Mutating a minibinder against a bacterial DNA repair methyltransferase

The starting design is a 76-residue helical minibinder that rests mainly through its first two helices on a bacterial methylated-DNA--[protein]-cysteine S-methyltransferase. All structures and effects on binding here are computed, not measured, and may be mistaken.

Target sequence: MTETIRYALGESSLGTFVAATSARGLVAFEFVDTRPAAALALGARFAGAALIDDAAGLRPVLGTLAAVIDNPVADPGLPLDPRGTDYQIRVWEALRSVPAGRTTSYGEIASRLGAPREAREVGEACAANTIAILIPCHRVLKKDGSLSGYRWGFRRKRQLIAREQAAATFQLA

Starting binder: QSAAGASEKELREVVLQYIRQFYAFNEDDDDSEGGRIYRKQLRKEFLRNLPHARRFLKEAAREYELAEEFLRFLER

Co-folded model of the target and the binder:
Amino acid sequence: MTETIRYALGESSLGTFVAATSARGLVAFEFVDTRPAAALALGARFAGAALIDDAAGLRPVLGTLAAVIDNPVADPGLPLDPRGTDYQIRVWEALRSVPAGRTTSYGEIASRLGAPREAREVGEACAANTIAILIPCHRVLKKDGSLSGYRWGFRRKRQLIAREQAAATFQLA
Amino acid sequence: QSAAGASEKELREVVLQYIRQFYAFNEDDDDSEGGRIYRKQLRKEFLRNLPHARRFLKEAAREYELAEEFLRFLER
Repeated sequence: MTETIRYALGESSLGTFVAATSARGLVAFEFVDTRPAAALALGARFAGAALIDDAAGLRPVLGTLAAVIDNPVADPGLPLDPRGTDYQIRVWEALRSVPAGRTTSYGEIASRLGAPREAREVGEACAANTIAILIPCHRVLKKDGSLSGYRWGFRRKRQLIAREQAAATFQLA
Repeated sequence: QSAAGASEKELREVVLQYIRQFYAFNEDDDDSEGGRIYRKQLRKEFLRNLPHARRFLKEAAREYELAEEFLRFLER
């Protein structure tokens, strides 16, 4: 039968976001400008699915995700349903092992996957990530420690890293 | 159905969001290689999500010089 994807918009300290869920878990968590943009992108990604705007049903998920934006060190326990190529899934799983307050490089992730020369391909997988923060592509930097691109803007990447570092400092105290 | 069920106004707003994102990657502090990777992903998503919105982009290019570079990038 037709898959159901439920979605809703939430507000956060870093802007408006969309959350979308399948029966298995969160399929999308992205900063967006408007509801029509979010709905159009979801409709194209999940062609053939029943796409349902369900703000009331997703209210607890929206609250959890807004809290994650404010304090990204906490594991909210939300099941994820990331969708991509086999390679993208492997990269995203490797990213989830990078703890808040730490950063890594594209080359280090490539080495962990057994393909040390594929840093560019890791970067492409990061750019394809549609589950912000919980798949922590914001924690991946260039080898020299400088920022590189971020799907949702350098300002958000910088702020998320700073929030995670501040939280790690408090935990040590 | 029109452009994934969107009204013409909604479609124009979405196209403008892609244009803004395209130029935001160009204005980042870090490097052009990162920007090129993210622009490549943006192109894939635009073409998948809005395959028939090129006419709106050409109209926007006439009104907004900034859209012209994005249109040329889509055609490469």

The binder's first helix lies along the target's Asp33, Pro36 and Ala37. Its second helix sets Tyr38 against the target's Ala127 and Gly149 to Arg151, and forms salt bridges with the target's Arg120, Glu124 and Arg151. Every mutation below is in the binder, and each mutant is made from, and compared with, the best design so far.

1. Is binding lost with glutamine 1 to leucine, phenylalanine 25 to leucine and aspartate 28 to glycine? No, it is predicted to improve. At the chain's tip, Leu1 settles on the target's nonpolar Pro36, Ala39 and Leu40, where glutamine had no lasting contact. Phe25, in the first helix, only grazed the target's Tyr150 and Arg151; the smaller leucine lies against Arg151 and makes a backbone hydrogen bond with Tyr150. These gains may outweigh the loss of loop contacts from Asp28 to the target's Phe154 and from Leu50 to its Leu40. All three mutations are carried forward.

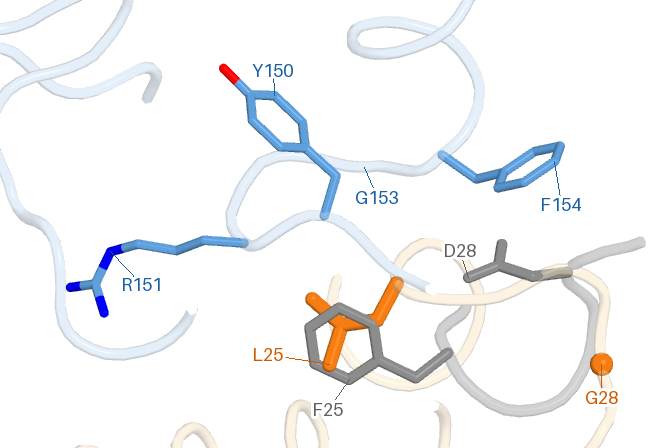
Phenylalanine 25 to leucine and aspartate 28 to glycine near the target's Tyr150, Arg151 and Phe154, with old side chains gray, new ones orange and target residues blue. Only one of the repeated predictions is pictured each time, with dashes for its possible hydrogen bonds; the text goes by what most predictions agree on, which may be fewer bonds.

2. With glutamine 17 to histidine, isoleucine 37 to asparagine and asparagine 49 to tyrosine, would you expect a stronger or weaker binder? Weaker, by prediction. His17 keeps the hydrogen bond to the backbone of the target's Asp33, and Tyr49 bonds to the backbone of its Leu40 and Ala41. But polar Asn37, in the second helix, gives up isoleucine's contact with the target's Arg120, and Leu25 loses its backbone bond. Either loss could contribute.

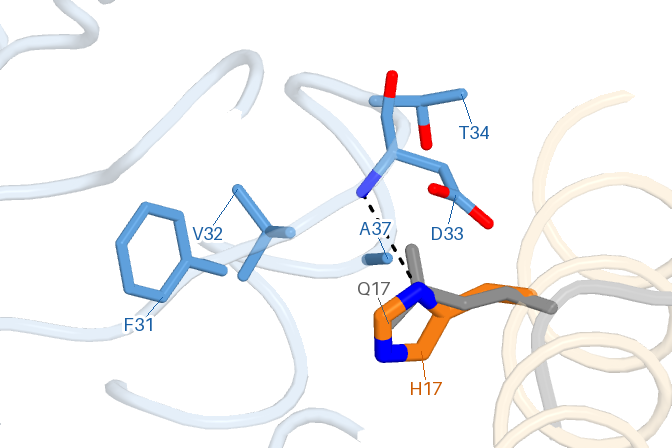
Glutamine 17 to histidine beside the target's Val32, Asp33 and Ala37.

3. Are valine 14 to leucine and valine 15 to alanine likely to strengthen binding? No, they are probably neutral. In the first helix, Leu14 keeps valine's hold on the target's Ala37 and Leu40 but leaves Pro36, while position 15 has no steady partner either way. The binder's Glu13 gains a hydrogen bond to the target's Thr34, and Leu1 slips off Pro36. The exchanges appear to balance, and neither mutation is kept.

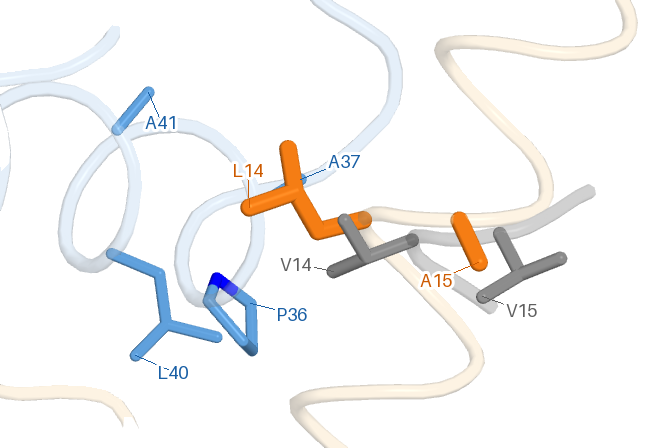
Valine 14 to leucine and valine 15 to alanine near the target's Pro36, Ala37 and Leu40.

4. Is the mutant with tyrosine 38 to methionine, lysine 40 to arginine and glutamate 45 to histidine worth pursuing for binding? No, it is predicted to bind far worse, with no reliable placement on the target. All three sit in the second helix. Methionine lacks the ring that lay against the target's Ala127 and Gly149 to Arg151, and the hydroxyl available to bond with its Tyr106 and Gly149. Histidine removes the negative charge paired with the target's Arg151. Lys40 only brushed the target's Glu124, so the other two are likelier causes.

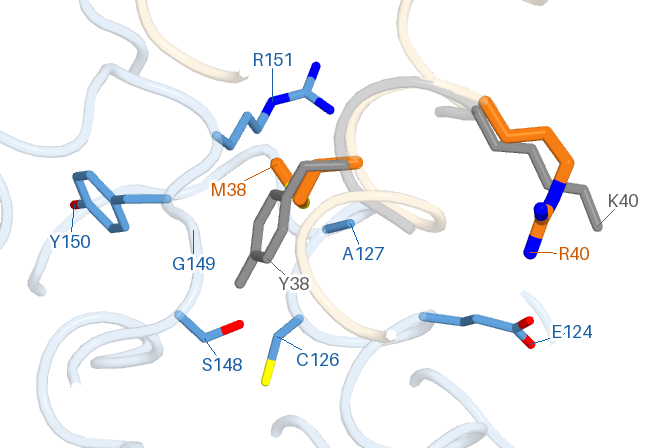
Tyrosine 38 to methionine and lysine 40 to arginine, laid onto the earlier pose beside the target's Glu124, Ala127 and Tyr150.

5. Does binding suffer with leucine 11 to valine, arginine 20 to phenylalanine and glutamate 45 to arginine? Yes, it is predicted to fall sharply, and no convincing complex forms. Leu11 hardly reached the target, but Arg20 formed a salt bridge with the target's Asp33, which phenylalanine cannot do. Arg45 would bring a positive charge to the target's Arg151, plausibly turning attraction into repulsion.

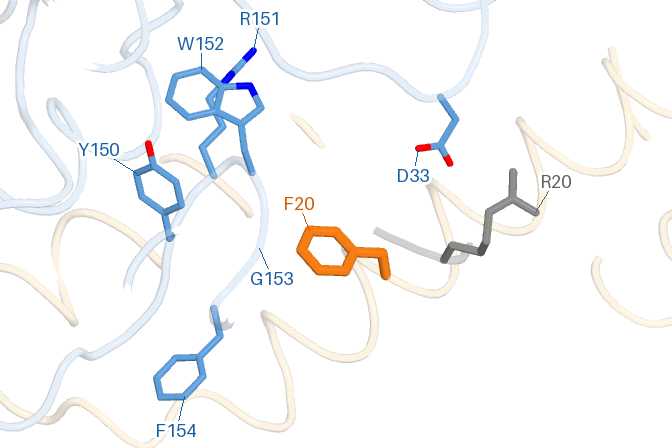
Arginine 20 to phenylalanine, laid onto the earlier pose with the target's Asp33, Arg151 and Phe154.

6. Would glutamate 13 to lysine, glutamate 27 to aspartate and glutamate 45 to phenylalanine give a stronger or weaker binder? A much weaker one is predicted, without a dependable pose. Glu13 made only a glancing contact. Glu27, in the loop between the first two helices, lay on the target's Phe154 and paired with its Arg158, and aspartate may be too short to do both. Phe45 again removes the salt bridge to the target's Arg151.

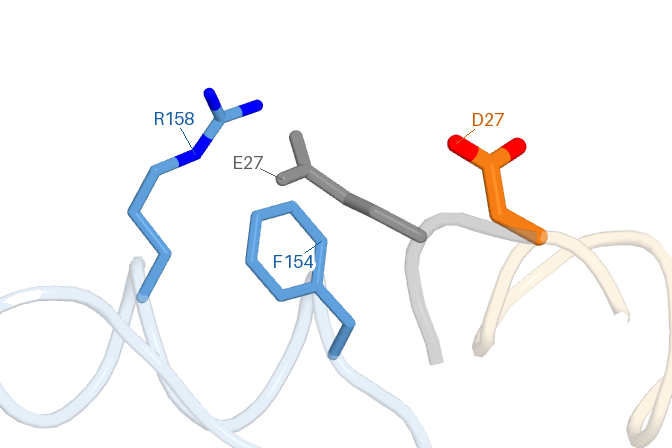
Glutamate 27 to aspartate beside the target's Phe154 and Arg158.

7. Are glutamate 10 to leucine, glutamate 13 to aspartate and glutamine 17 to aspartate likely to strengthen binding? No, they probably weaken it greatly. Along the first helix, Leu10 still rests on the target's Pro36, and Asp13 is as marginal as its predecessor. Asp17 gains hydrogen bonds to the target's Thr34, but gives up the backbone bond to its Asp33 and puts a negative charge beside that acid. Repulsion is a reasonable suspect, and Leu1 also comes away from the target.

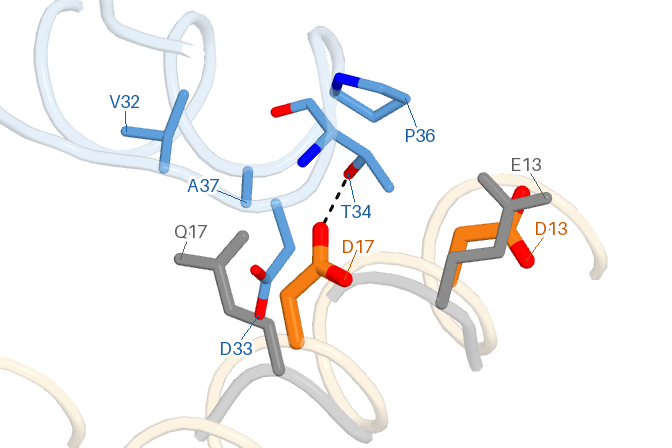
Glutamine 17 to aspartate and glutamate 13 to aspartate near the target's Asp33, Thr34 and Pro36.

8. Do asparagine 26 to glutamine and glutamate 45 to lysine make a mutant worth pursuing? No, predicted binding is far worse, and the binder's position becomes uncertain. Loop residue Asn26 only skimmed the target's Gly149 and Phe154, whereas Lys45 reverses the charge facing its Arg151. Histidine, arginine, phenylalanine and lysine at 45 have all accompanied large losses. That points to a need for the acid, although it is never changed alone.

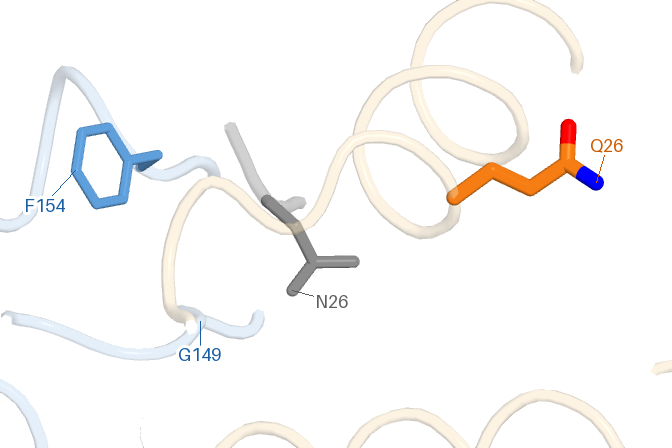
Asparagine 26 to glutamine, laid onto the earlier pose beside the target's Gly149 and Phe154.

9. Is binding lost with arginine 20 to glutamate, glutamate 27 to methionine and glutamate 33 to alanine? Yes, a steep decline is predicted, with no trustworthy arrangement of the pair. Each mutation removes a salt bridge, to the target's Asp33, Arg158 and Arg120 respectively, and Glu20 would also set acid against acid. Their separate costs cannot be told apart.

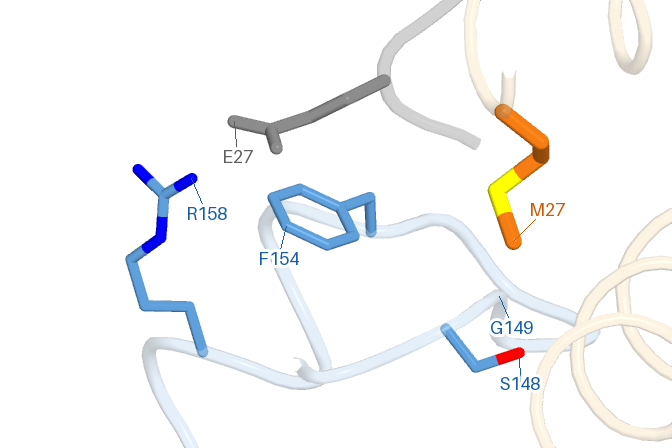
Glutamate 27 to methionine, laid onto the earlier pose near the target's Phe154 and Arg158.

10. With serine 32 to aspartate and leucine 66 to serine, is the binder stronger or weaker? Stronger, according to the prediction. Ser32, just before the second helix, had no steady partner, while aspartate forms a salt bridge with the target's Lys142. Position 66, in the fourth helix, stays off the interface. The new charge pair is the likelier explanation, though the two are not tested apart. Both are carried forward.

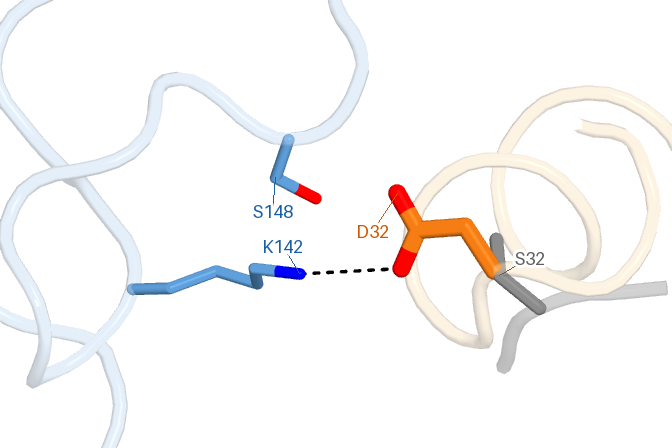
Serine 32 to aspartate beside the target's Lys142 and Ser148.

11. Are valine 14 to leucine, tyrosine 38 to histidine and leucine 50 to phenylalanine likely to strengthen binding? Yes, a gain is predicted. Leu50, in the loop after the second helix, scarcely met the target's Leu40; the larger phenylalanine covers Leu40, Ala41 and Ala44. His38 loses the hydrogen bond to the target's Gly149 but lies against the same residues as tyrosine, suggesting that a flat ring matters more than the hydroxyl. Leu14 behaves as in mutant 3, and Glu13 and Asp32 gain hydrogen bonds to the target's Thr34 and Ser148. Phe50 is a plausible contributor, but is not isolated. All three mutations are kept.

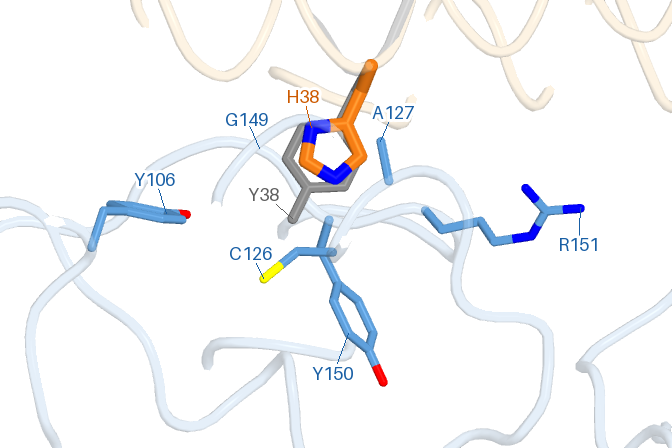
Tyrosine 38 to histidine among the target's Ala127, Gly149, Tyr150 and Arg151.

12. Is the mutant with tyrosine 18 to leucine and alanine 24 to leucine worth pursuing? No, it is expected to bind far worse and finds no credible pose. Ala24, late in the first helix, comes close enough to make a backbone hydrogen bond with the target's Phe154, so leucine may be too bulky there. Tyr18 had no steady target contact, but might support the binder's own fold.

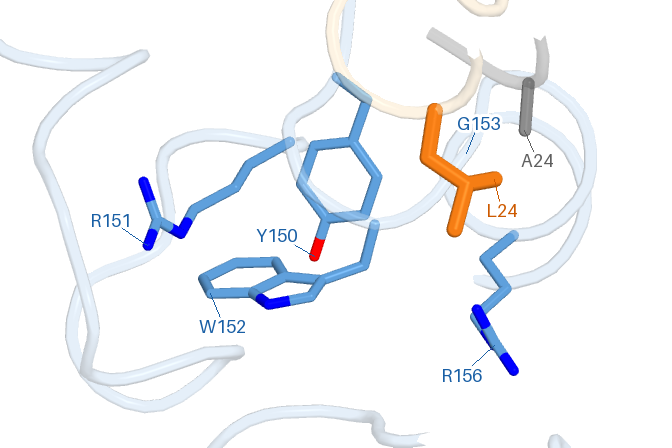
Alanine 24 to leucine, laid onto the earlier pose near the target's Arg151, Trp152 and Gly153.

13. Does binding drop with glutamate 10 to aspartate, leucine 14 to asparagine and leucine 25 to valine? Yes, heavily in the prediction, which yields no well-defined complex. Asp10 has less reach toward the target's Pro36, and Asn14 offers a polar amide to its nonpolar Ala37 and Leu40. Valine, branched close to the backbone, may disturb the helix end where Leu25 meets the target's Tyr150 and Arg151. Any of these could be responsible.

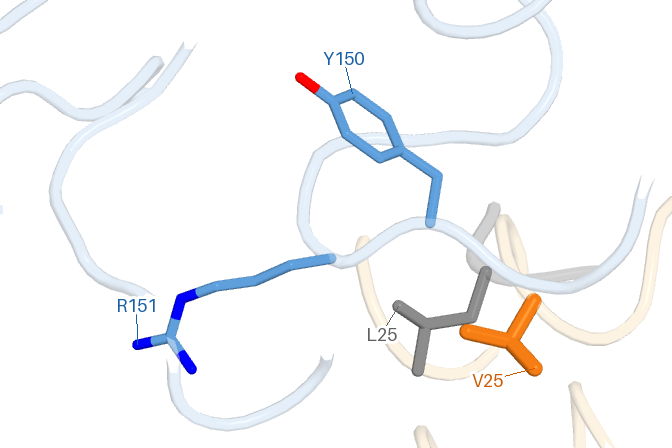
Leucine 25 to valine, laid onto the earlier pose beside the target's Tyr150 and Arg151.

14. Would you call the mutant with glutamate 10 to serine, glutamate 27 to aspartate and aspartate 32 to asparagine stronger or weaker? Far weaker, as modelled. Asp27 still touches the target's Phe154 but loses the salt bridges to Arg155 and Arg158. Neutral Asn32 loses the bridge to the target's Lys142 and the hydrogen bond to Ser148, and Ser10 shifts from the target's Pro36 to Leu40. Gln21 and Gly34 of the binder lose hydrogen bonds too. Both length and charge seem to matter in this loop.

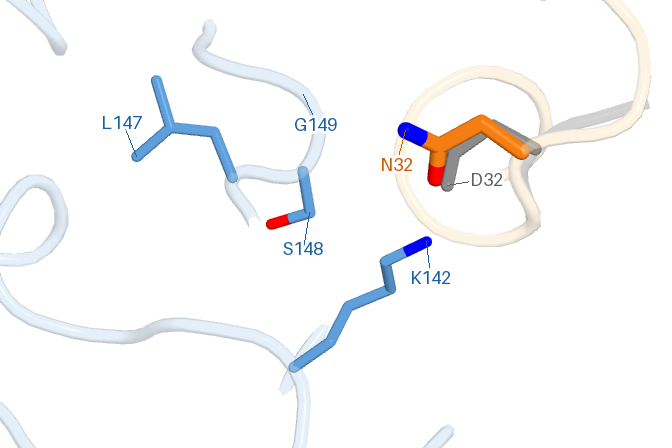
Aspartate 32 to asparagine near the target's Lys142, Ser148 and Gly149.

15. Are alanine 3 to valine and arginine 20 to histidine likely to strengthen binding? No, predicted binding is about the same. Position 3, near the chain's tip, only grazes the target's Leu40 either way. His20 replaces the salt bridge to the target's Asp33 with a hydrogen bond, so a polar partner may suffice there. Neither mutation is kept.

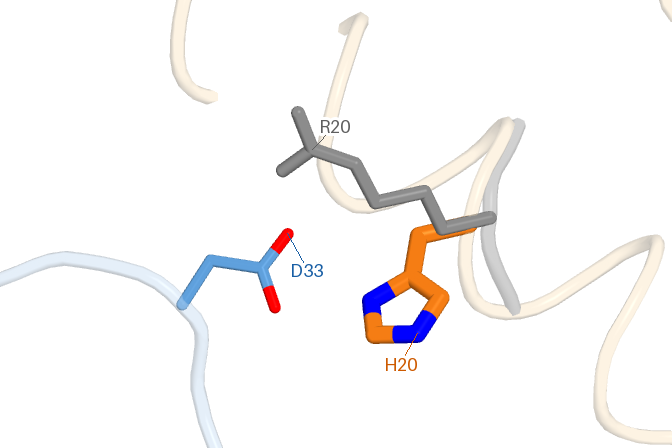
Arginine 20 to histidine beside the target's Asp33.

The best design overall is mutant 11, which includes the mutations of mutants 1 and 10. It is predicted to bind far better than the start, with a confidently modelled interface.

Final binder: LSAAGASEKELRELVLQYIRQFYALNEGDDDDEGGRIHRKQLRKEFLRNFPHARRFLKEAAREYESAEEFLRFLER

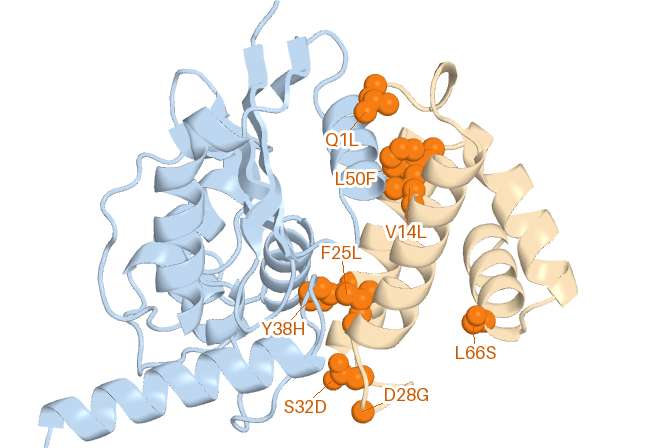
The final complex, with the target pale blue, the binder pale orange and side chains that differ from the start as orange spheres.

Because mutations came in groups, what this target wants from each position remains an inference. The predictions favor acids facing its basic residues: binder Glu45 for Arg151, the long Glu27 for Arg155 and Arg158, Asp32 for Lys142, and Glu33 for Arg120. They favor nonpolar side chains at binder positions 1, 14 and 50, over the target's patch from Pro36 to Ala44, and isoleucine at 37. Near the target's Gly149 to Phe154, they favor a small residue at binder position 24, leucine at 25 and a ring, histidine or tyrosine, at 38. The target's Asp33 is best met by binder Gln17 and a hydrogen-bond donor, arginine or histidine, at 20. The predictions argue against acids at 17 or 20, any loss of the acid at 45, shortening at 27, bulk at 24 and a polar residue at 14.